Researcher: The target is an Hpt domain-containing protein from a Pseudomonadota bacterium: MEVAMALPRSHNVVEVSEATKKRYLKNLAEQILNLRRAMEKSDFATVREICHRVRGSASLFGLRDLGDACRETEEACLENKPEGIVQGFQVIEVIVSRNSGHAEA

The starting binder is a nanobody, numbered sequentially along its chain: QVQLVESGGGSVQAGGSLRLSCAASGSTSRLYIMGWFRQAPGKEREGVAALNRLVSSTYYADSVKGRFTVSLDNAKNTVYLQMNSLKPEDTALYYCAATTSFNLGKFKPENIDYWGQGTQVTVSA

A model of the two together, with the target as the first chain:
């Protein structure tokens, strides 16, 4: 169990609190809904933009698989590969679902 | 870190069937796409079939659709290729392949992280 008490931080160490990570994952679930809406409209410019943003934030929170999936989906958008975009979205949904279940514990 | 070991190759007459197996061992938890390539003499290595273990998506080359089936046993980390209605044109060295990529569109030789040694399939007329 992570204790949310104030711990001293060194100049070169960045830690993410349990509360901050939980807030991030909740916000992420909202972004996945926006991603789904963009997918339903075939708005691949918006899909690319959301994937780009999630890719950046995922690395800050140690979610390597999510970041990599978003990168590949962004690439599929740039290359105009609809089948790759759809698969990328499906993968992102699975990864986010798995991490949301863990975070709510 | 990852070892892929194929088995099940051999010789068969046209119209016959073979089942290839590829057991993956080592650090396999991030191998999301697994599948098969083949290379006939004088030709470039081509993708045959693959699956995405996260989302149950599959890819098949047009030349094998309806005849070949790729499947996975997650508990054994083993991917299979069931090859039915074999043709002489299916004669090739078949390679198991795995990648940490999440997208079947990336199932190309340049994106493969791990290769098996290959198993020969020979289909006689």
């Amino acid at each position: 169990m992570e204790v949310a008490m104030a711990l001293p931080r060194s100049h070169n160490v960045v830690e993410v609190s349990e509360a901050t990570k939980k807030r991030y994952l909740k916000n992420l679930a909202e972004q996945i809904l926006n991603l789904r809406r963009a997918m339903e409209k075939s708005d691949f410019a918006t899909v690319r933009e959301i994937c780009h943003r999630v890719r950046g934030s995922a690395s800050l929170f140690g979610l390597r698989d999510l970041g990599d999936a978003c990168r590949e989906t962004e690439e599929a958008c740039l290359e105009n590969k609809p089948e790759g975009i759809v698969q990328g979205f499906q993968v992102i949904e699975v990864i986010v679902s798995r991490n949301s279940g863990h975070a709510e514990a | 870190q990852v070892q892929l070991v194929e088995s099940g190759g051999g010789s068969v007459q046209a119209g016959g069937s073979l089942r290839l197996s590829c057991a993956a061992s080592g650090s396999t938890s991030r191998l999301y796409i697994m599948g098969w390539f083949r290379q006939a003499p004088g030709k470039e290595r081509e993708g045959v079939a693959a699956l995405n273990r996260l989302v149950s998506s599959t890819y098949y080359a047009d030349s094998v659709k309806g005849r070949f089936t790729v499947s996975l046993d997650n508990a054994k980390n083993t991917v299979y290729l069931q090859m039915n209605s074999l043709k002489p044109e299916d004669t090739a060295l078949y390679y198991c392949a795995a990648t940490t990529s999440f997208n079947l569109g990336k199932f190309k030789p340049e994106n493969i992280d791990y290769w098996g040694q290959g198993t020969q399939v020979t289909v006689s007329a």

Where do they meet?

Modeller: On a helical face of the target, where acidic Asp65, Asp68 and Glu72 lie beside nonpolar Val91, Val94 and Ile95. All three binder CDR loops reach it. Every structure here is computed, and every verdict on binding comes from those models rather than from measurement.

Researcher: What do F102W and K106R do? In CDR3, Phe102 lies against the target's Asp65, Asp68, Ala69, Glu72, Val91 and Ile95, and Lys106 forms a salt bridge with target Glu75.

Modeller: They are predicted to weaken binding sharply, so the starting design remains the parent. No reliable complex emerges. Arginine keeps the charge, so the bulkier tryptophan is the likelier problem, though neither substitution is isolated.

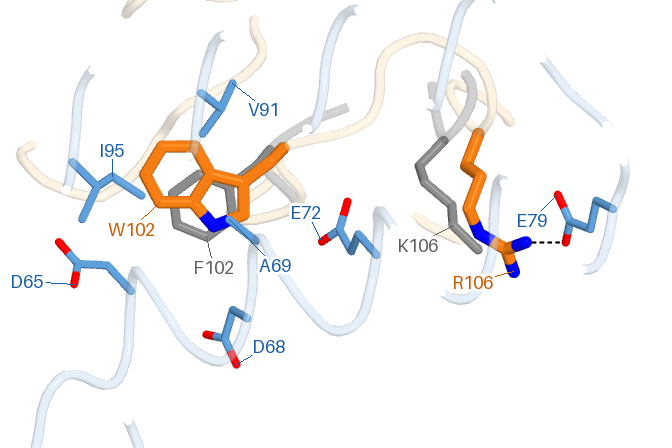
F102W and K106R, with old side chains gray, new ones orange and target residues, including Asp68, Glu72 and Val91, blue. Throughout, dashed lines are the polar contacts of just the one model drawn; a bond that most other predictions lack is treated as absent in the text.

Researcher: And N52Q with V55M in CDR2? Asn52 hydrogen-bonds to target Gln87, and Val55 rests on target Gln90 and Val91.

Modeller: The pair is predicted to be harmless but no help, and is not kept. Met55 also reaches target Val94, while Gln52 loses the hydrogen bond, so gain and loss may cancel.

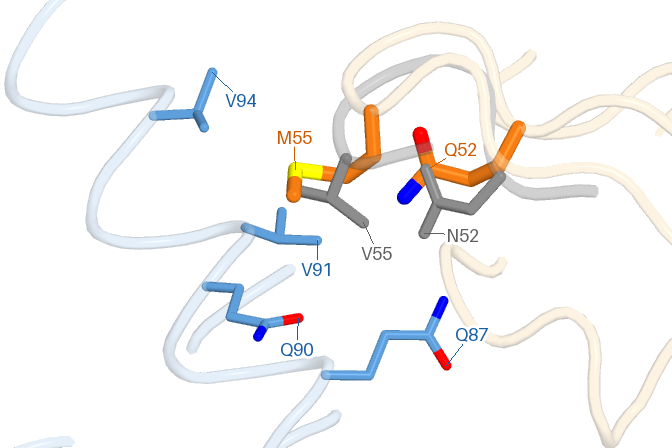
V55M and N52Q beside target Gln87, Gln90, Val91 and Val94.

Researcher: Suppose N52Q comes with L54V. Leu54 only grazes the target's Val91, Val94 and Arg98.

Modeller: This candidate is expected to be a stronger binder and becomes the parent. Gln52 just brushes target Val91, but Val54 settles against Val91 and Val94, and its backbone hydrogen-bonds to target Arg98. The shorter side chain may let the loop sit closer. Binder Tyr32 also moves its hydrogen bond from target Asp65 to Asp68.

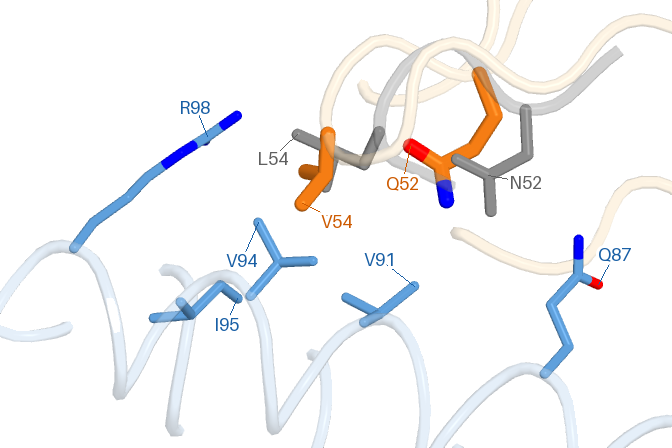
L54V and N52Q near target Val91, Val94 and Arg98.

Researcher: What about Y32F, I112V and D113A? Tyr32 in CDR1 touches those two aspartates, while Ile112 and Asp113 in CDR3 have no lasting target contact.

Modeller: They are expected to enhance affinity, and all three pass into the new parent. Phe32 still touches the aspartates and adds target Val91 and Ile95, while binder Phe102 gains target Gln87 and Gly88. Losing the hydroxyl plausibly suits the ring to the nonpolar patch. The other two positions stay off the interface, though indirect effects are possible.

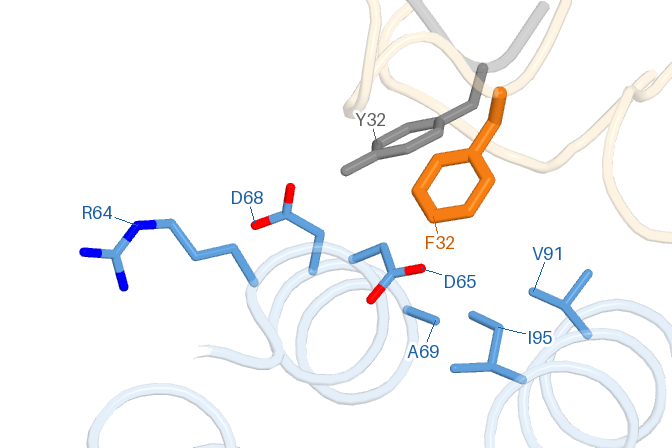
Y32F among target Asp65, Asp68, Val91 and Ile95.

Researcher: How do F32I, S101D and L104F fare? Phe32 spans that patch, Ser101 hydrogen-bonds to target Glu72, and the Leu104 backbone to target Gln87.

Modeller: The predicted effect is strongly negative, and the parent stays. The binder has no dependable placement. Asp101 would put a negative charge beside Glu72, and isoleucine lacks the ring's reach; either could contribute.

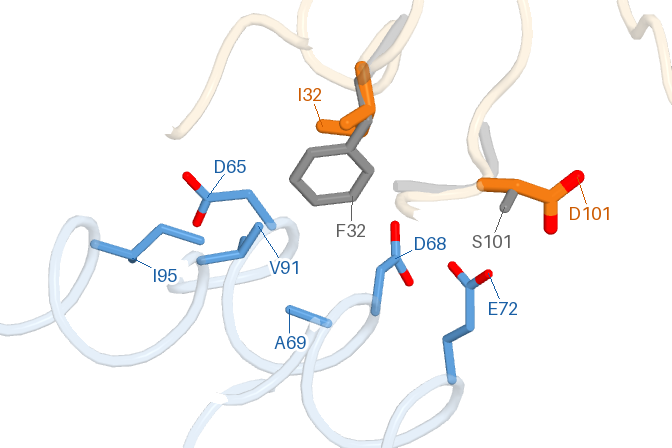
F32I and S101D, laid onto the parent's pose, near target Asp68, Glu72 and Val91.

Researcher: And S101F, F102I and L104E? Besides those bonds from Ser101 and Leu104, Phe102 now contacts the target's Ala69, Glu72, Gln87, Gly88 and Val91.

Modeller: This is expected to be a much weaker binder. Glu104 keeps the backbone bond, but Phe101 cannot replace serine's hydrogen bond, and Ile102 retains only Ala69 and Glu72. A lost polar bond and thinner packing probably add up.

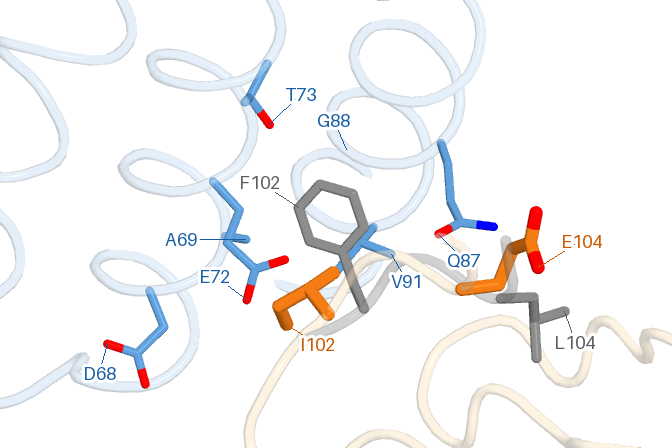
F102I and L104E near target Ala69, Glu72, Gln87 and Val91.

Researcher: What of F32Y, V54F and F102W? All three parent residues touch target Val91.

Modeller: They are predicted to be very harmful, with no trustworthy pose. Each adds bulk around the same valine, so crowding is a reasonable guess.

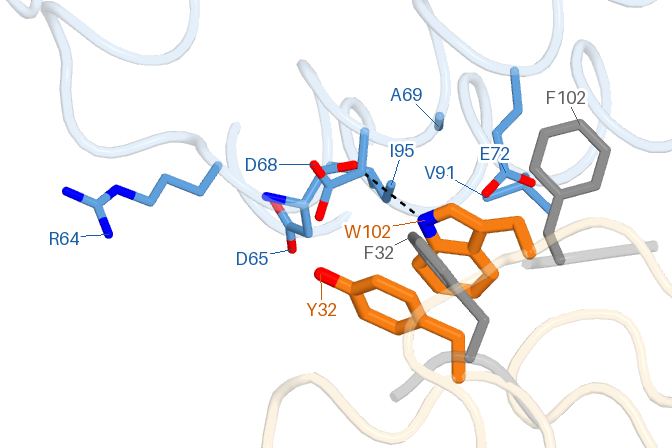
F102W and F32Y around target Asp68, Glu72, Val91 and Ile95.

Researcher: Then take S29N, Q52V and F102R. Ser29 in CDR1 skims target Asp65, Gln52 skims target Val91, and Phe102 sits centrally.

Modeller: They are expected to reduce affinity greatly, and the binding mode is uncertain. Arginine might seem suited to an acidic face, but here it would probably press its charge against nonpolar Ala69 and Val91 on the target.

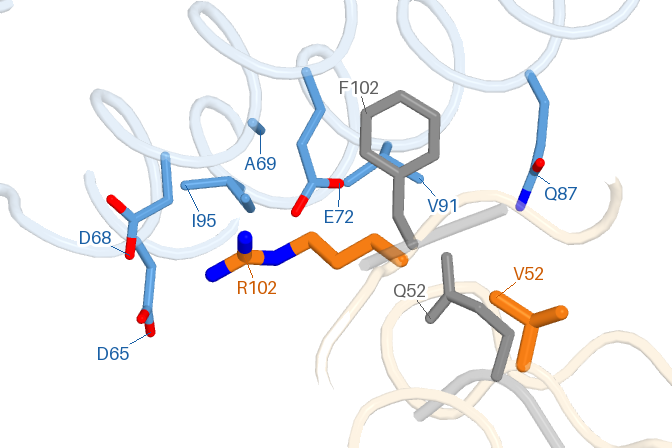
F102R and Q52V near target Ala69, Glu72, Gln87 and Val91.

Researcher: How about N103Y and L104P? Asn103 and the Leu104 backbone both hydrogen-bond to target Gln87.

Modeller: The pair is predicted to weaken binding substantially. Tyr103 leans on target Lys81 and Gly84, and Pro104 touches Gln87, but both bonds vanish. Proline has no backbone NH to donate and may also distort the loop. New polar contacts elsewhere apparently cannot compensate.

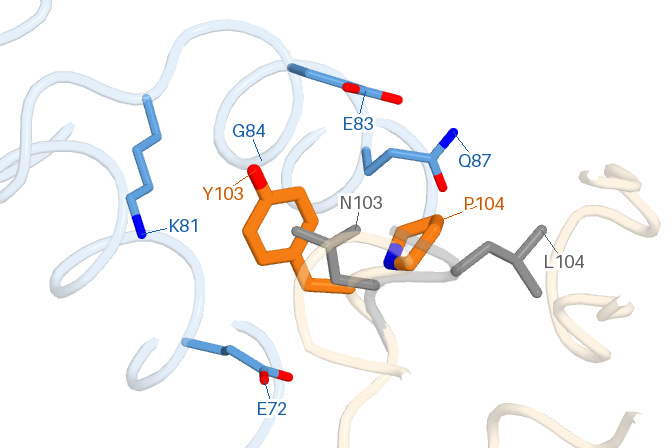
N103Y and L104P beside target Lys81, Gly84 and Gln87.

Researcher: Consider R30S, V55G and S101F. Arg30 in CDR1 lies against target Arg64 and forms a salt bridge with target Asp68. Val55 covers target Gln90, Val91 and Val94, and Ser101 bonds to target Glu72.

Modeller: The predicted effect is heavily negative. The binder shifts: Ser30 hydrogen-bonds to target Asp65, Gly55 hardly reaches Gln90, and Phe101 merely rests on Glu72. Giving up a charge pair, nonpolar packing and a hydrogen bond together probably loosens the fit.

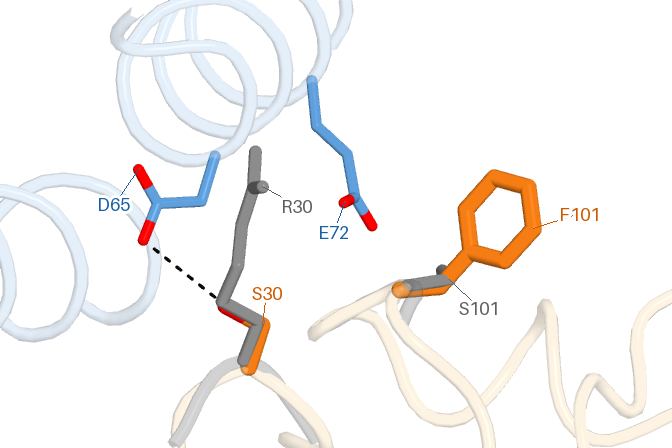
R30S and S101F near target Asp65 and Glu72, with the parent laid onto the new pose.

Researcher: And V54I, F102L and N103G? Val54 sits on target Val91 and Val94, Phe102 reaches from target Ala69 to Val91, and Asn103 bonds to target Gln87.

Modeller: This candidate is expected to be a far weaker binder. Ile54 adds target Ile95, but Leu102 loses Ala69 and Gln87, and Gly103 makes no hydrogen bond. Binder Arg30 also loses its salt bridge. These losses seem to outweigh the extra packing.

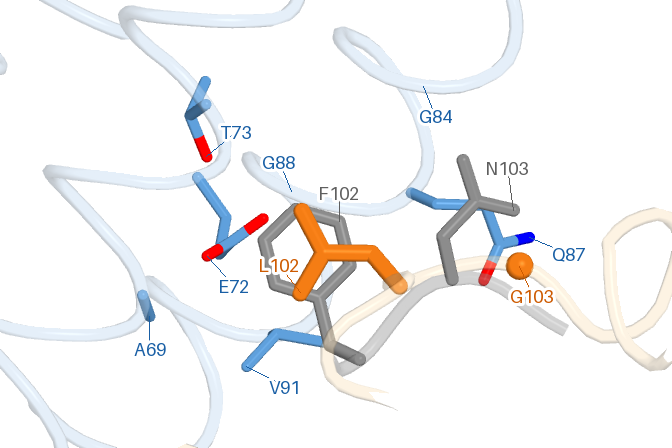
F102L and N103G near target Glu72, Gln87, Gly88 and Val91.

Researcher: What if N103Y comes with S29T? Asn103 has its bond to target Gln87, and Ser29 only brushes target Asp65.

Modeller: That is expected to reduce affinity, though less than N103Y with L104P. Thr29 makes no lasting contact, and Tyr103 touches target Gly84 instead of bonding to Gln87. Binder Phe32 also loses much of its packing. The milder drop hints that proline added a cost earlier.

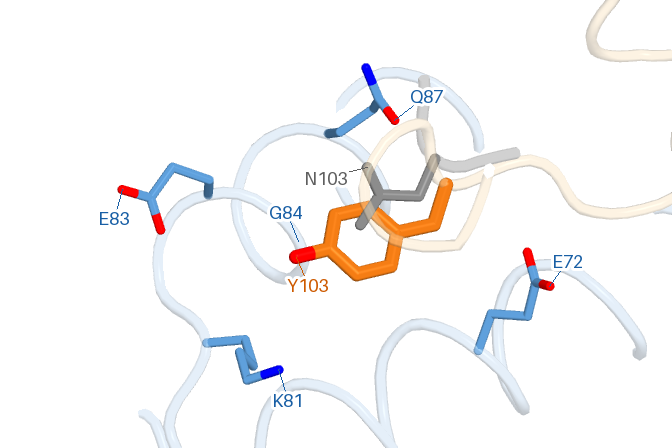
N103Y near target Gly84 and Gln87.

Researcher: What about R30S with S101L? Arg30 pairs with target Asp68, and Ser101 with target Glu72.

Modeller: They are predicted to be severely harmful. The pose moves, with Ser30 bonding to target Asp65 and Leu101 lying against Glu72. Binder Val55 is unchanged this time, suggesting that replacing these two polar partners is enough to unsettle the complex.

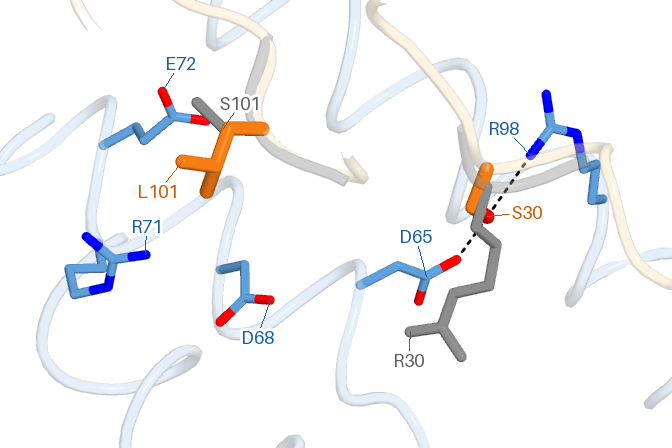
R30S and S101L near target Asp65, Asp68 and Glu72, with the parent laid onto the new pose.

Researcher: And R30G with F102L? Arg30 contacts target Arg64 and Asp68, while Phe102 adds a backbone hydrogen bond to target Glu72 to its central packing.

Modeller: The pair is predicted to weaken binding greatly. Leu102 keeps all of phenylalanine's partners, while Gly30 offers only a backbone bond to target Asp65. That points toward the missing arginine, although leucine may fill the space less well than a ring.

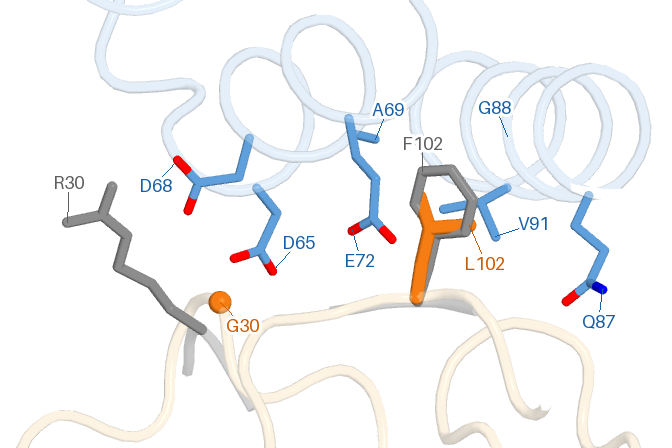
F102L and R30G near target Asp65, Asp68, Glu72 and Val91.

Researcher: How do F32L and F102V compare? The parent's two rings meet at target Val91.

Modeller: The predicted effect is strongly negative, and no convincing complex forms. Both replacements are nonpolar but smaller, so hydrophobicity without the right shape seems insufficient.

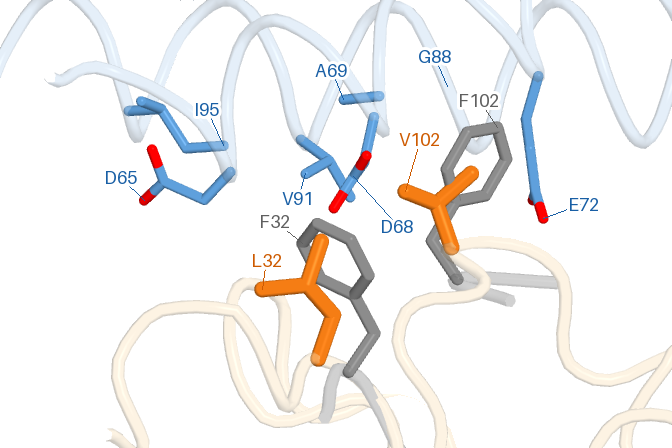
F102V and F32L near target Ala69, Val91 and Ile95.

Researcher: And V55A with F102N? Val55 and Phe102 also share target Val91.

Modeller: This is expected to be a much weaker binder, with its position unresolved. Alanine is shorter and asparagine is small and polar, so the nonpolar patch probably loses cover.

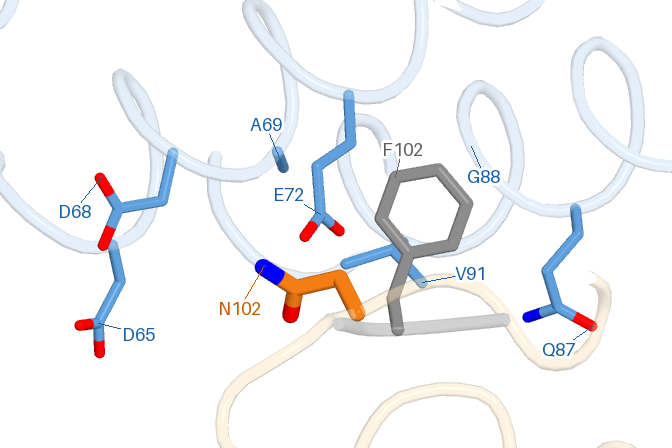
F102N among target Ala69, Glu72, Gly88 and Val91.

Researcher: What do F32Q and V55I do? Phe32 touches the target's Asp65, Asp68, Val91 and Ile95, and Val55 its Gln90, Val91 and Val94.

Modeller: They are expected to reduce affinity. Gln32 only grazes Asp65, and Ile55 loses Val94. Binder Phe102 takes up Asp65, Asp68 and Ile95 but leaves target Gln87 and Gly88, which suggests one ring cannot cover the ground of two.

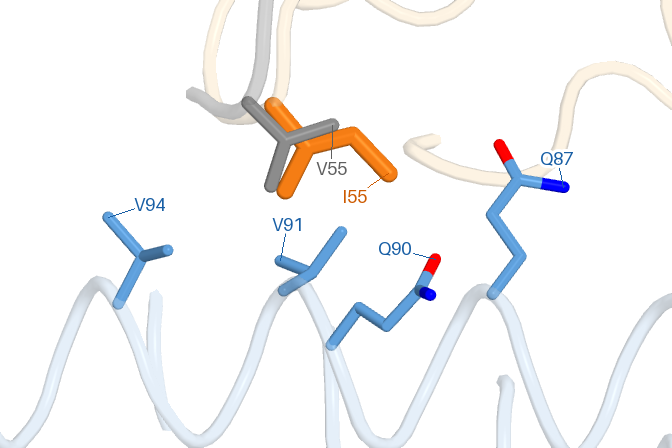
V55I beside target Gln90, Val91 and Val94.

Researcher: And F32R, Q52M and F102Q? Both rings press on target Val91, which Gln52 only brushes.

Modeller: These are predicted to be very harmful, leaving no credible pose. Flexible polar side chains probably make poor substitutes for rings on that nonpolar surface.

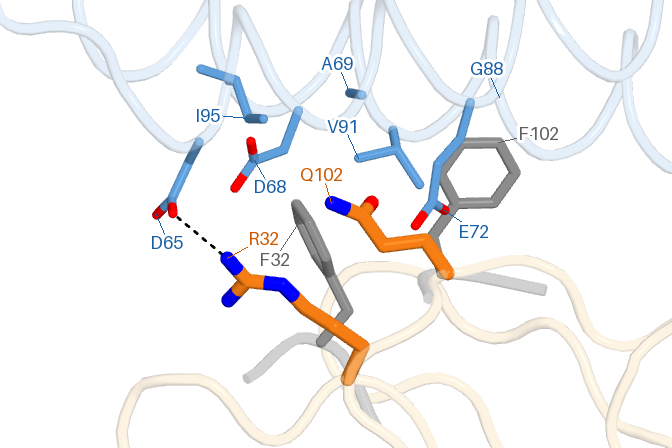
F102Q and F32R near target Asp68, Glu72, Val91 and Ile95.

Researcher: Which design comes out best overall?

Modeller: The parent carrying Y32F, N52Q, L54V, I112V and D113A. It has a confidently modelled interface and is expected to be a much stronger binder than the start: QVQLVESGGGSVQAGGSLRLSCAASGSTSRLFIMGWFRQAPGKEREGVAALQRVVSSTYYADSVKGRFTVSLDNAKNTVYLQMNSLKPEDTALYYCAATTSFNLGKFKPENVAYWGQGTQVTVSA

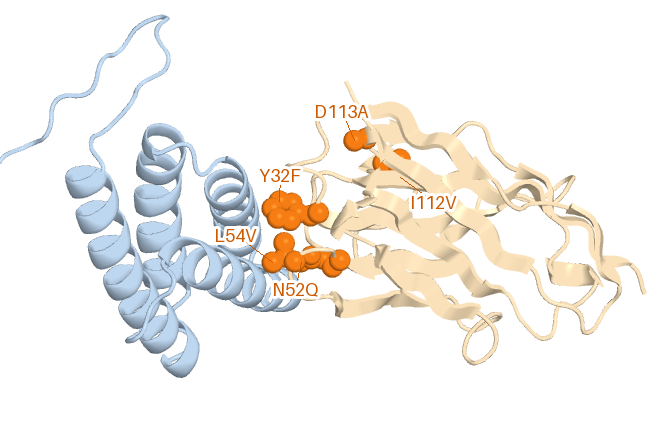
The final complex, with the target pale blue, the binder pale orange and side chains that differ from the start as orange spheres.

Researcher: So what does this target want from a binder?

Modeller: The predictions favor a snug nonpolar core around target Val91. On the binder, that means phenylalanine at 32 and 102, with compact valines at 54 and 55 reaching target Val94, although methionine at 55 appears tolerated.

Around that core they favor specific polar partners: binder Arg30 for target Asp68, Ser101 for Glu72, and Asn103 for Gln87. Binder backbone bonds from 54 to Arg98, 102 to Glu72 and 104 to Gln87 complete the interface.

They disfavor replacing either ring with something larger, smaller or polar, shortening Arg30, putting acidic or bulky side chains at 101, and placing tyrosine at 103 or proline at 104. Because the substitutions always come in groups, these preferences are inferred from recurring patterns, and are best supported for Phe102.